# Fitting a helical minibinder to pyridoxamine 5'-phosphate oxidase

The binder covered a surface of pyridoxamine 5'-phosphate oxidase built mostly from beta strands, with hydrophobic side chains beside an acidic patch and loops around the rim. The structures, and the verdicts on whether binding rose or fell, were all computed rather than measured.

Target: MNDEDAQHVEVRREPAARGMQQLPREESLRLLGSVPLGRLVFTQNALPAIRPVNHVLDGEDIVVRLNDGATLTSIAPPAGEAGLVVAYEADAIDPHTRLGWSVIVTGYARLVADPSQVARYEELLRPWVAQTMNGVLRIQPDLVTGFRLVAQPAVAVCAAGGDRR

Starting binder: GIDEFIELFQKAKEAFKNSDEDDFPEIQELFKEVQKLYERLKKESADDEEAKKKLKKLYREFQALQIEFWVKMRRYQLLQ

In silico complex, binder last:
């Protein structure tokens, strides 16, 4: 007798562990679009800077509105240059179960310059704040990584260590 | 020169690849060294347009790696 707990013992319930399931790009973007808030991450003076922002999706592109002109200046390249590499994160994780999903996009951020597009996006990103416009960024995803945090089955343990083996 | 940047950047990329939380301080120090080297080479290449263009392209690749490192660190935070 032995490969199973030679000592038949009372099963103890361990705290649930979480598993991580990778998500495909399409599902990741769908989840990101299902919430209104995320975090824009960019490099400022060789250091990461993080700004919480509201967003919408336009196709696969992430569109955000920033109220901080200094941040916009840090991100927006001069005319004729390619966009700056940024990350964008959104999630929905239940604080009690600690389960849910997280999506991070790495992509290129560019300032939206066309006034008609700016007006359109400002309508879609219409917060209750009635302040001077600062700018609209469009983030073109390059890498999209998403994962779901799921419960794993409880592990049964033997309280009496008479193993077997 | 630019070859020096390429070598240090490659070292930083290798240190990042397959890294875990215990490696993060070493990676942070390498990234600081890459940044410092960039600032020096940017000044030294001011009169060489081809060198400036190549260095700018490489630096953008480094900025992307800095973002990937932040993403990895964030993942570890979320799993705690």
């Amino acid at each position: 007798m032995n490969d199973e707990d030679a000592q038949h013992v009372e099963v103890r319930r361990e705290p649930a562990a979480r598993g991580m399931q990778q998500l495909p790009r399409e599902e990741s973007l769908r989840l990101l679009g299902s919430v209104p808030l995320g975090r824009l991450v960019f490099t400022q003076n060789a250091l990461p800077a993080i700004r919480p922002v509201n967003h919408v999706l336009d196709g696969e592109d992430i569109v955000v509105r920033l109220n901080d002109g200094a941040t916009l200046t840090s991100i927006a390249p001069p005319a004729g240059e390619a966009g700056l590499v940024v990350a964008y994160e959104a999630d929905a994780i239940d604080p009690h179960t600690r389960l849910g999903w997280s999506v991070i996009v790495t992509g290129y951020a560019r300032l939206v310059a066309d006034p008609s597009q700016v007006a359109r996006y400002e309508e879609l990103l219409r917060p209750w704040v009635a302040q001077t416009m600062n700018g609209v960024l469009r983030i073109q995803p390059d890498l999209v990584t998403g994962f779901r945090l799921v419960a794993q089955p409880a592990v049964a343990v033997c309280a009496a260590g008479g193993d077997r083996r | 020169g630019i070859d020096e940047f390429i070598e240090l950047f490659q070292k930083a990329k290798e240190a990042f690849k397959n890294s875990d939380e215990d490696d993060f301080p070493e990676i942070q120090e390498l990234f600081k060294e890459v940044q410092k080297l960039y600032e020096r080479l940017k000044k030294e290449s001011a009169d060489d347009e081809e060198a400036k263009k190549k260095l700018k392209k490489l630096y953008r690749e480094f900025q992307a790696l800095q973002i990937e490192f932040w993403v990895k660190m964030r993942r570890y935070q979320l799993l705690q």

The 80-residue binder lay on this surface mainly through its third helix, where every mutation sat unless I say otherwise. Each variant was made from, and compared with, the best design so far, called the parent.

## 1. Positions 56, 60 and 63

The variant with isoleucine in place of Lys56, phenylalanine in place of Arg60 and glycine in place of Gln63 was predicted to bind worse. Arg60 had hydrogen-bonded to the target's Gly83 backbone, which a phenylalanine side chain cannot do, and glycine may have loosened the helix. No reliable pose emerged.

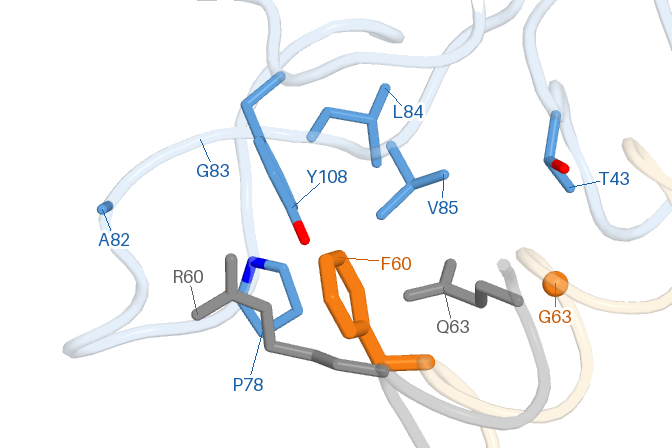
Phe60 and Gly63 near target Thr43 and Gly83, with old side chains gray, new ones orange and target residues blue. Only one of the repeated predictions is pictured each time, with dashes for its possible hydrogen bonds; some don't hold up in repeat predictions, and the text doesn't count them.

## 2. Positions 66 and 80

My one-word summary of the prediction for glutamate in place of both Gln66 and Gln80 was "worse". Both glutamines had only grazed the target, and the variant's placement was uncertain, so contacts did not explain the loss.

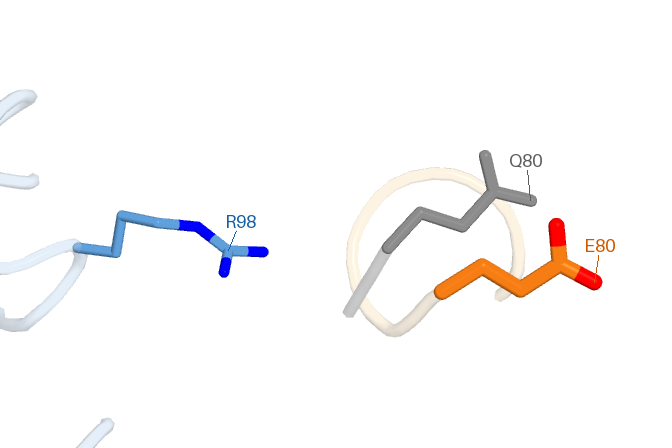
Glu80 near target Arg98, overlaid on the parent's pose.

## 3. Positions 64, 75 and 78

Glycine in place of Ala64, asparagine in place of Arg75 and tyrosine in place of Leu78 were together computed to be affinity-reducing. Ala64 had rested on target Val85, and Arg75 on target Phe147. Shortening both perhaps cost packing, though no dependable model showed it.

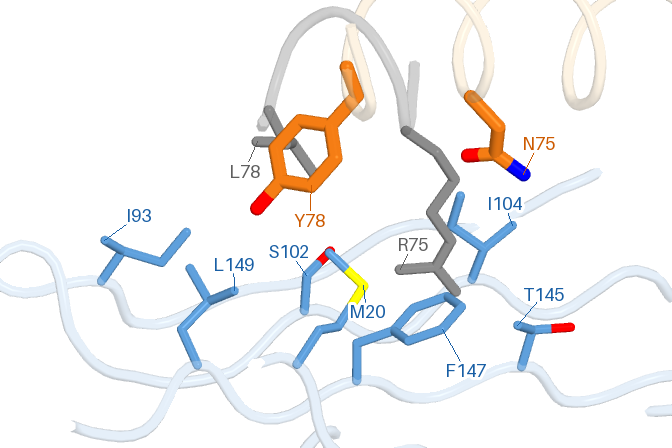
Tyr78 and Asn75 near target Ile93 and Phe147.

## 4. Positions 60 and 67

I read glutamate in place of Arg60 plus phenylalanine in place of Ile67 as a predicted loss in affinity. Ile67 had nestled among target Val41, Phe42, Val85 and Ala87. A rigid ring may have fitted poorly there, but the new arrangement remained unresolved.

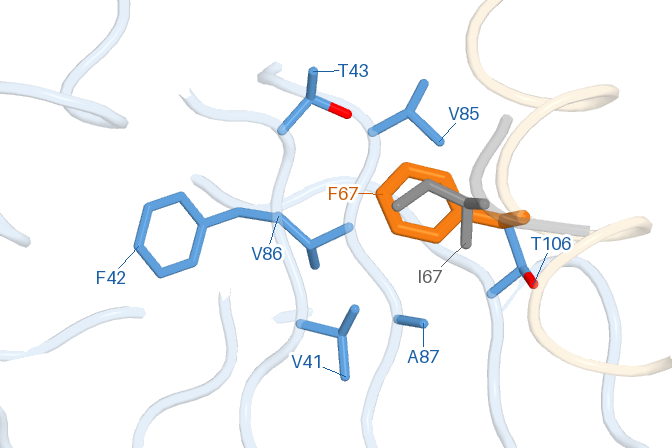
Phe67 near target Val41, Phe42 and Val85.

## 5. Positions 56, 60 and 78

With glutamate in place of Lys56, glutamine in place of Arg60 and serine in place of Leu78, modelled engagement of the target waned. No convincing complex formed. Shedding positive charge near the target loop carrying Glu81 was one possible cause.

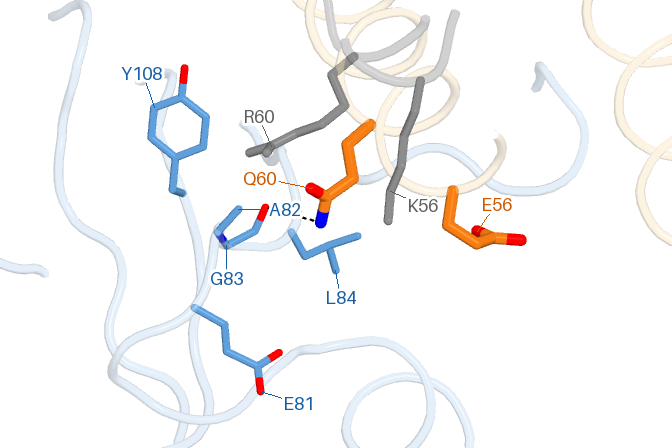
Gln60 and Glu56 near target Glu81 and Gly83.

## 6. Positions 66 and 67

The variant with glutamate in place of Gln66 and serine in place of Ile67 was expected to bind less well. Its pose was doubtful, but small, polar serine was presumably a poor substitute on the hydrophobic patch around target Val41.

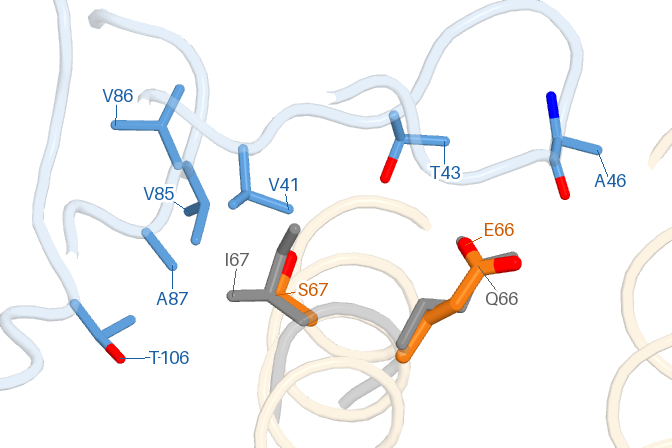
Ser67 and Glu66 near target Val41 and Thr43, overlaid on the parent's pose.

## 7. Positions 70 and 71

For methionine in place of Trp70 and glutamate in place of Val71, the prediction was, in a word, worse. Trp70 had covered target Val41, Pro48 and Ile50, while Val71 met target Ile104. Lacking a trustworthy pose, I could only suspect the lost ring or the new charge on a greasy surface.

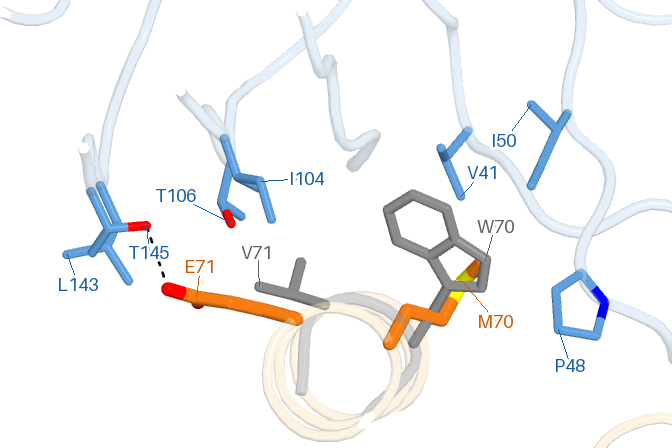
Met70 and Glu71 near target Ile50 and Ile104.

## 8. Positions 71 and 78

Threonine in place of Val71 with arginine in place of Leu78 drew a computed classification of affinity-reducing. Threonine kept valine's shape but added a hydroxyl, possibly unwelcome beside target Ile104. Leu78 had bonded to target Arg18 through its backbone, and the unsettled model left arginine's effect unclear.

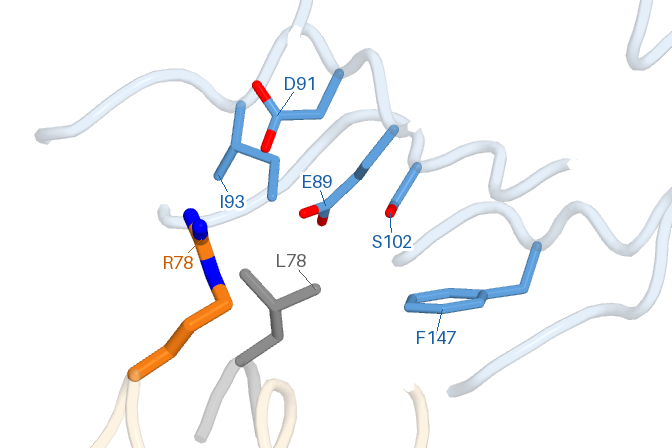
Arg78 near target Asp91 and Ile93, overlaid on the parent's pose.

## 9. Positions 67 and 75

My read on phenylalanine in place of Ile67 and isoleucine in place of Arg75 was a drop in predicted affinity. As in variant 4, a binder carrying Phe67 could not be placed reliably, which suggested crowding near target Val85.

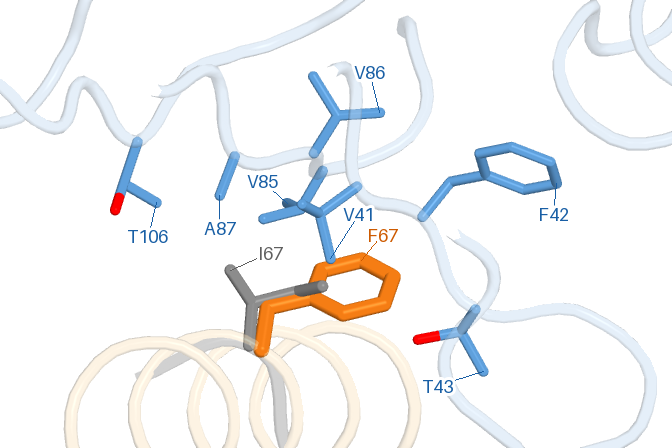
Phe67 near target Val41 and Val85, overlaid on the parent's pose.

## 10. Positions 74 and 75

With phenylalanine in place of Arg74 and isoleucine in place of Arg75, predicted engagement weakened. Arg74 had formed salt bridges with target Glu89 and Asp91, and losing them plausibly hurt, although the new geometry was uncertain. The starting design remained the parent.

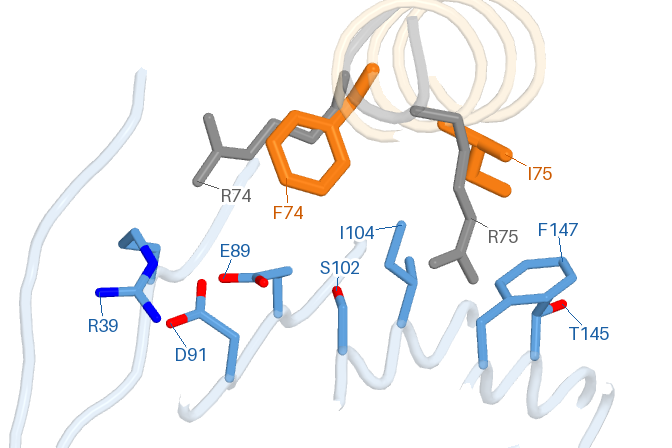
Phe74 and Ile75 near target Glu89, Asp91 and Phe147.

## 11. Positions 63 and 66

The variant with asparagine in place of Gln63 and phenylalanine in place of Gln66 was predicted to bind far better. Both glutamines had merely brushed the surface. The shorter Asn63 hydrogen-bonded to the target's Thr43 and Val85 backbone and leaned on its Leu84, while Phe66 covered target Thr43 and Pro48. Binder Tyr59 also gained hydrogen bonds to target Thr43 and Ala46. Either mutation could have driven the gain, and both entered the new parent.

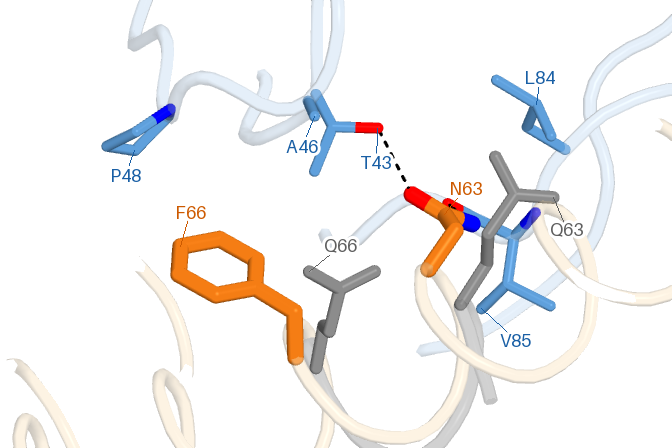
Asn63 and Phe66 near target Thr43, Pro48 and Val85.

## 12. Positions 8 and 75

I summed up the prediction for serine in place of Leu8, in the first helix, and isoleucine in place of Arg75 as "far worse". Position 75 traded target Phe147 for target Ile104 and Thr145. Position 8 made no lasting target contact either way, so serine may instead have destabilized the binder's fold.

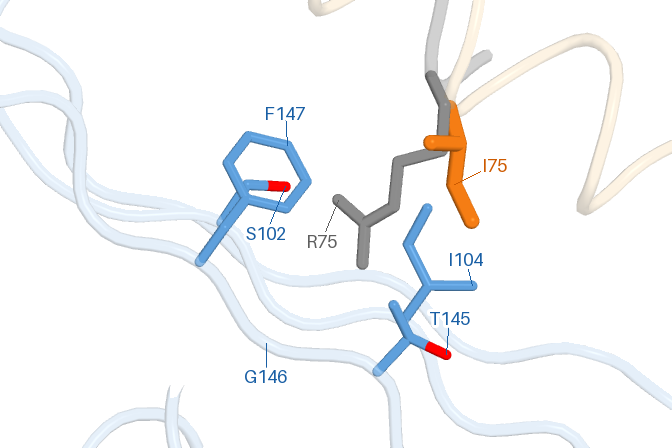
Ile75 near target Ile104, Thr145 and Phe147.

## 13. Positions 64 and 75

Arginine in place of Ala64 with glutamate in place of Arg75 was computed to be strongly affinity-reducing. Arg64 gained a hydrogen bond to target Tyr108 and a salt bridge with target Asp142, but Glu75 lost the packing against target Phe147. The added polar contacts apparently did not cover the pair's costs.

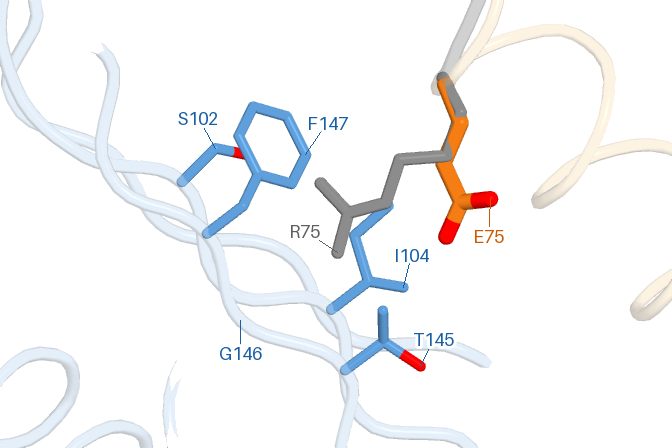
Glu75 near target Ile104, Thr145 and Phe147.

## 14. Positions 62, 66 and 79

I read tyrosine in place of Phe62, leucine in place of Phe66 and alanine in place of Leu79 as a predicted gain in affinity. Phe62 had skimmed target Ala46, whereas Tyr62, with its added hydroxyl, packed there and hydrogen-bonded to the backbone. Leu66 kept the old contacts and added target Leu47. These gains seemingly outweighed Ala79's looser contact with target Arg18 and Met20. This variant became the parent.

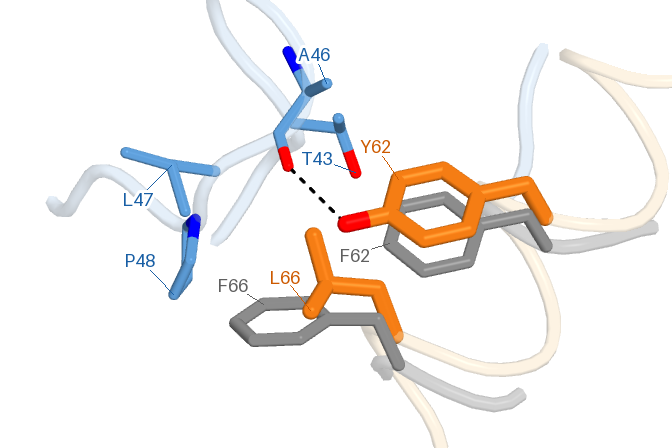
Leu66 and Tyr62 near target Ala46, Leu47 and Pro48.

## 15. Positions 62 and 71

With isoleucine in place of Tyr62 and methionine in place of Val71, modelled engagement fell sharply. Isoleucine could not supply tyrosine's hydrogen bond, and methionine may have been too long beside target Ile104. There was no credible pose to check either idea.

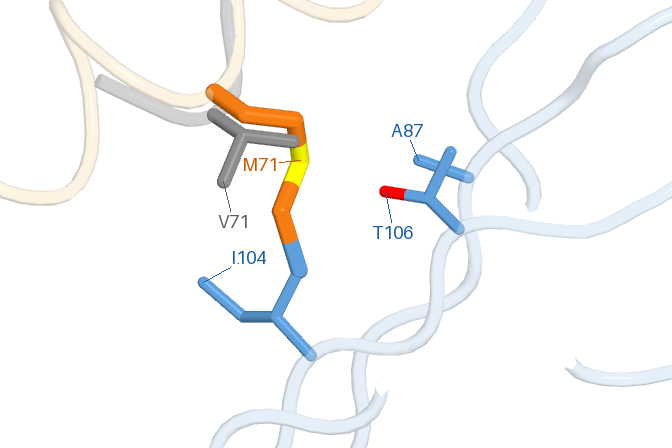
Met71 near target Ala87, Ile104 and Thr106.

## 16. Positions 9 and 75

The variant with leucine in place of Phe9, in the first helix, and isoleucine in place of Arg75 was predicted to bind better. Ile75 stayed against target Phe147, a suitable hydrophobic partner, but gave up arginine's hydrogen bonds to target Thr145. Position 9 had no persistent target contact before or after, so contacts did not explain the gain. Ile75 had also appeared in losing variants, suggesting that its context mattered. Both mutations were carried forward.

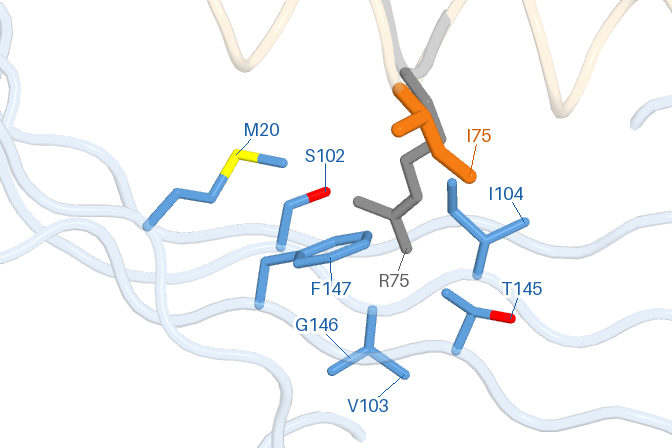
Ile75 near target Thr145 and Phe147.

## 17. Positions 62, 63 and 66

For phenylalanine in place of Tyr62, lysine in place of Asn63 and serine in place of Leu66, the prediction was, in short, much worse. Hydrogen bonds from these positions to the target's Ala46 and Val85 backbones disappeared, as did leucine's packing against target Leu47 and Pro48. Ser66 bonded to target Thr43, apparently too little compensation, and the parent stood.

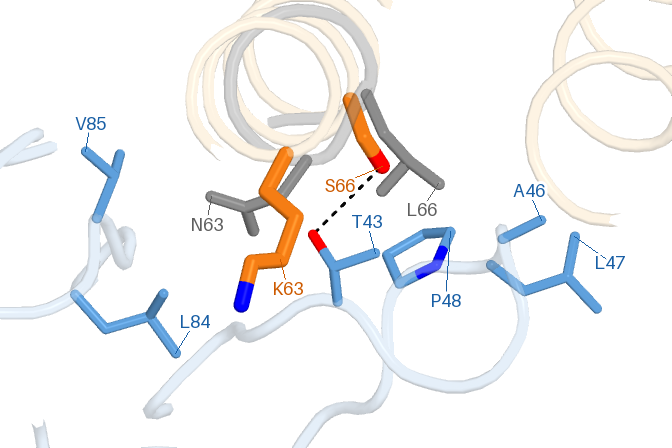
Lys63 and Ser66 near target Thr43, Pro48 and Val85.

## What the target wanted from a binder

Variant 16 was the best overall, with a confidently modelled interface and far better predicted binding than the start. It had acquired Leu9, Tyr62, Asn63, Leu66, Ile75 and Ala79.

Final binder: GIDEFIELLQKAKEAFKNSDEDDFPEIQELFKEVQKLYERLKKESADDEEAKKKLKKLYREYNALLIEFWVKMRIYQLAQ

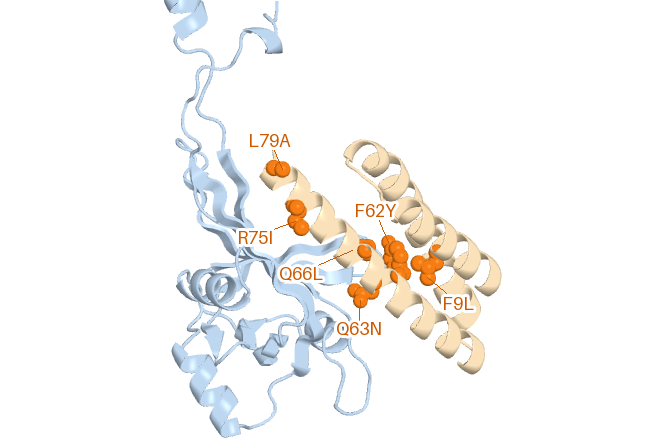
The final complex, with the target pale blue, the binder pale orange and side chains changed from the start as orange spheres.

The predictions favored a hydrophobic stripe along the binder's third helix: Leu66 on target Leu47 and Pro48, Ile67 and Trp70 around target Val41, Val71 on target Ile104, and isoleucine or arginine at 75 against target Phe147. Polar anchors flanked it. Binder Tyr59, Tyr62 and Asn63 hydrogen-bonded to exposed target backbone, while binder Arg74 paired with target Glu89 and Asp91.

The predictions disfavored variants with glycine in this helix, phenylalanine or serine at 67, polar or longer residues at 71, glutamate at 66 or 75, or no positive charge at 74. Because mutations always came in groups, each of these preferences remained an inference.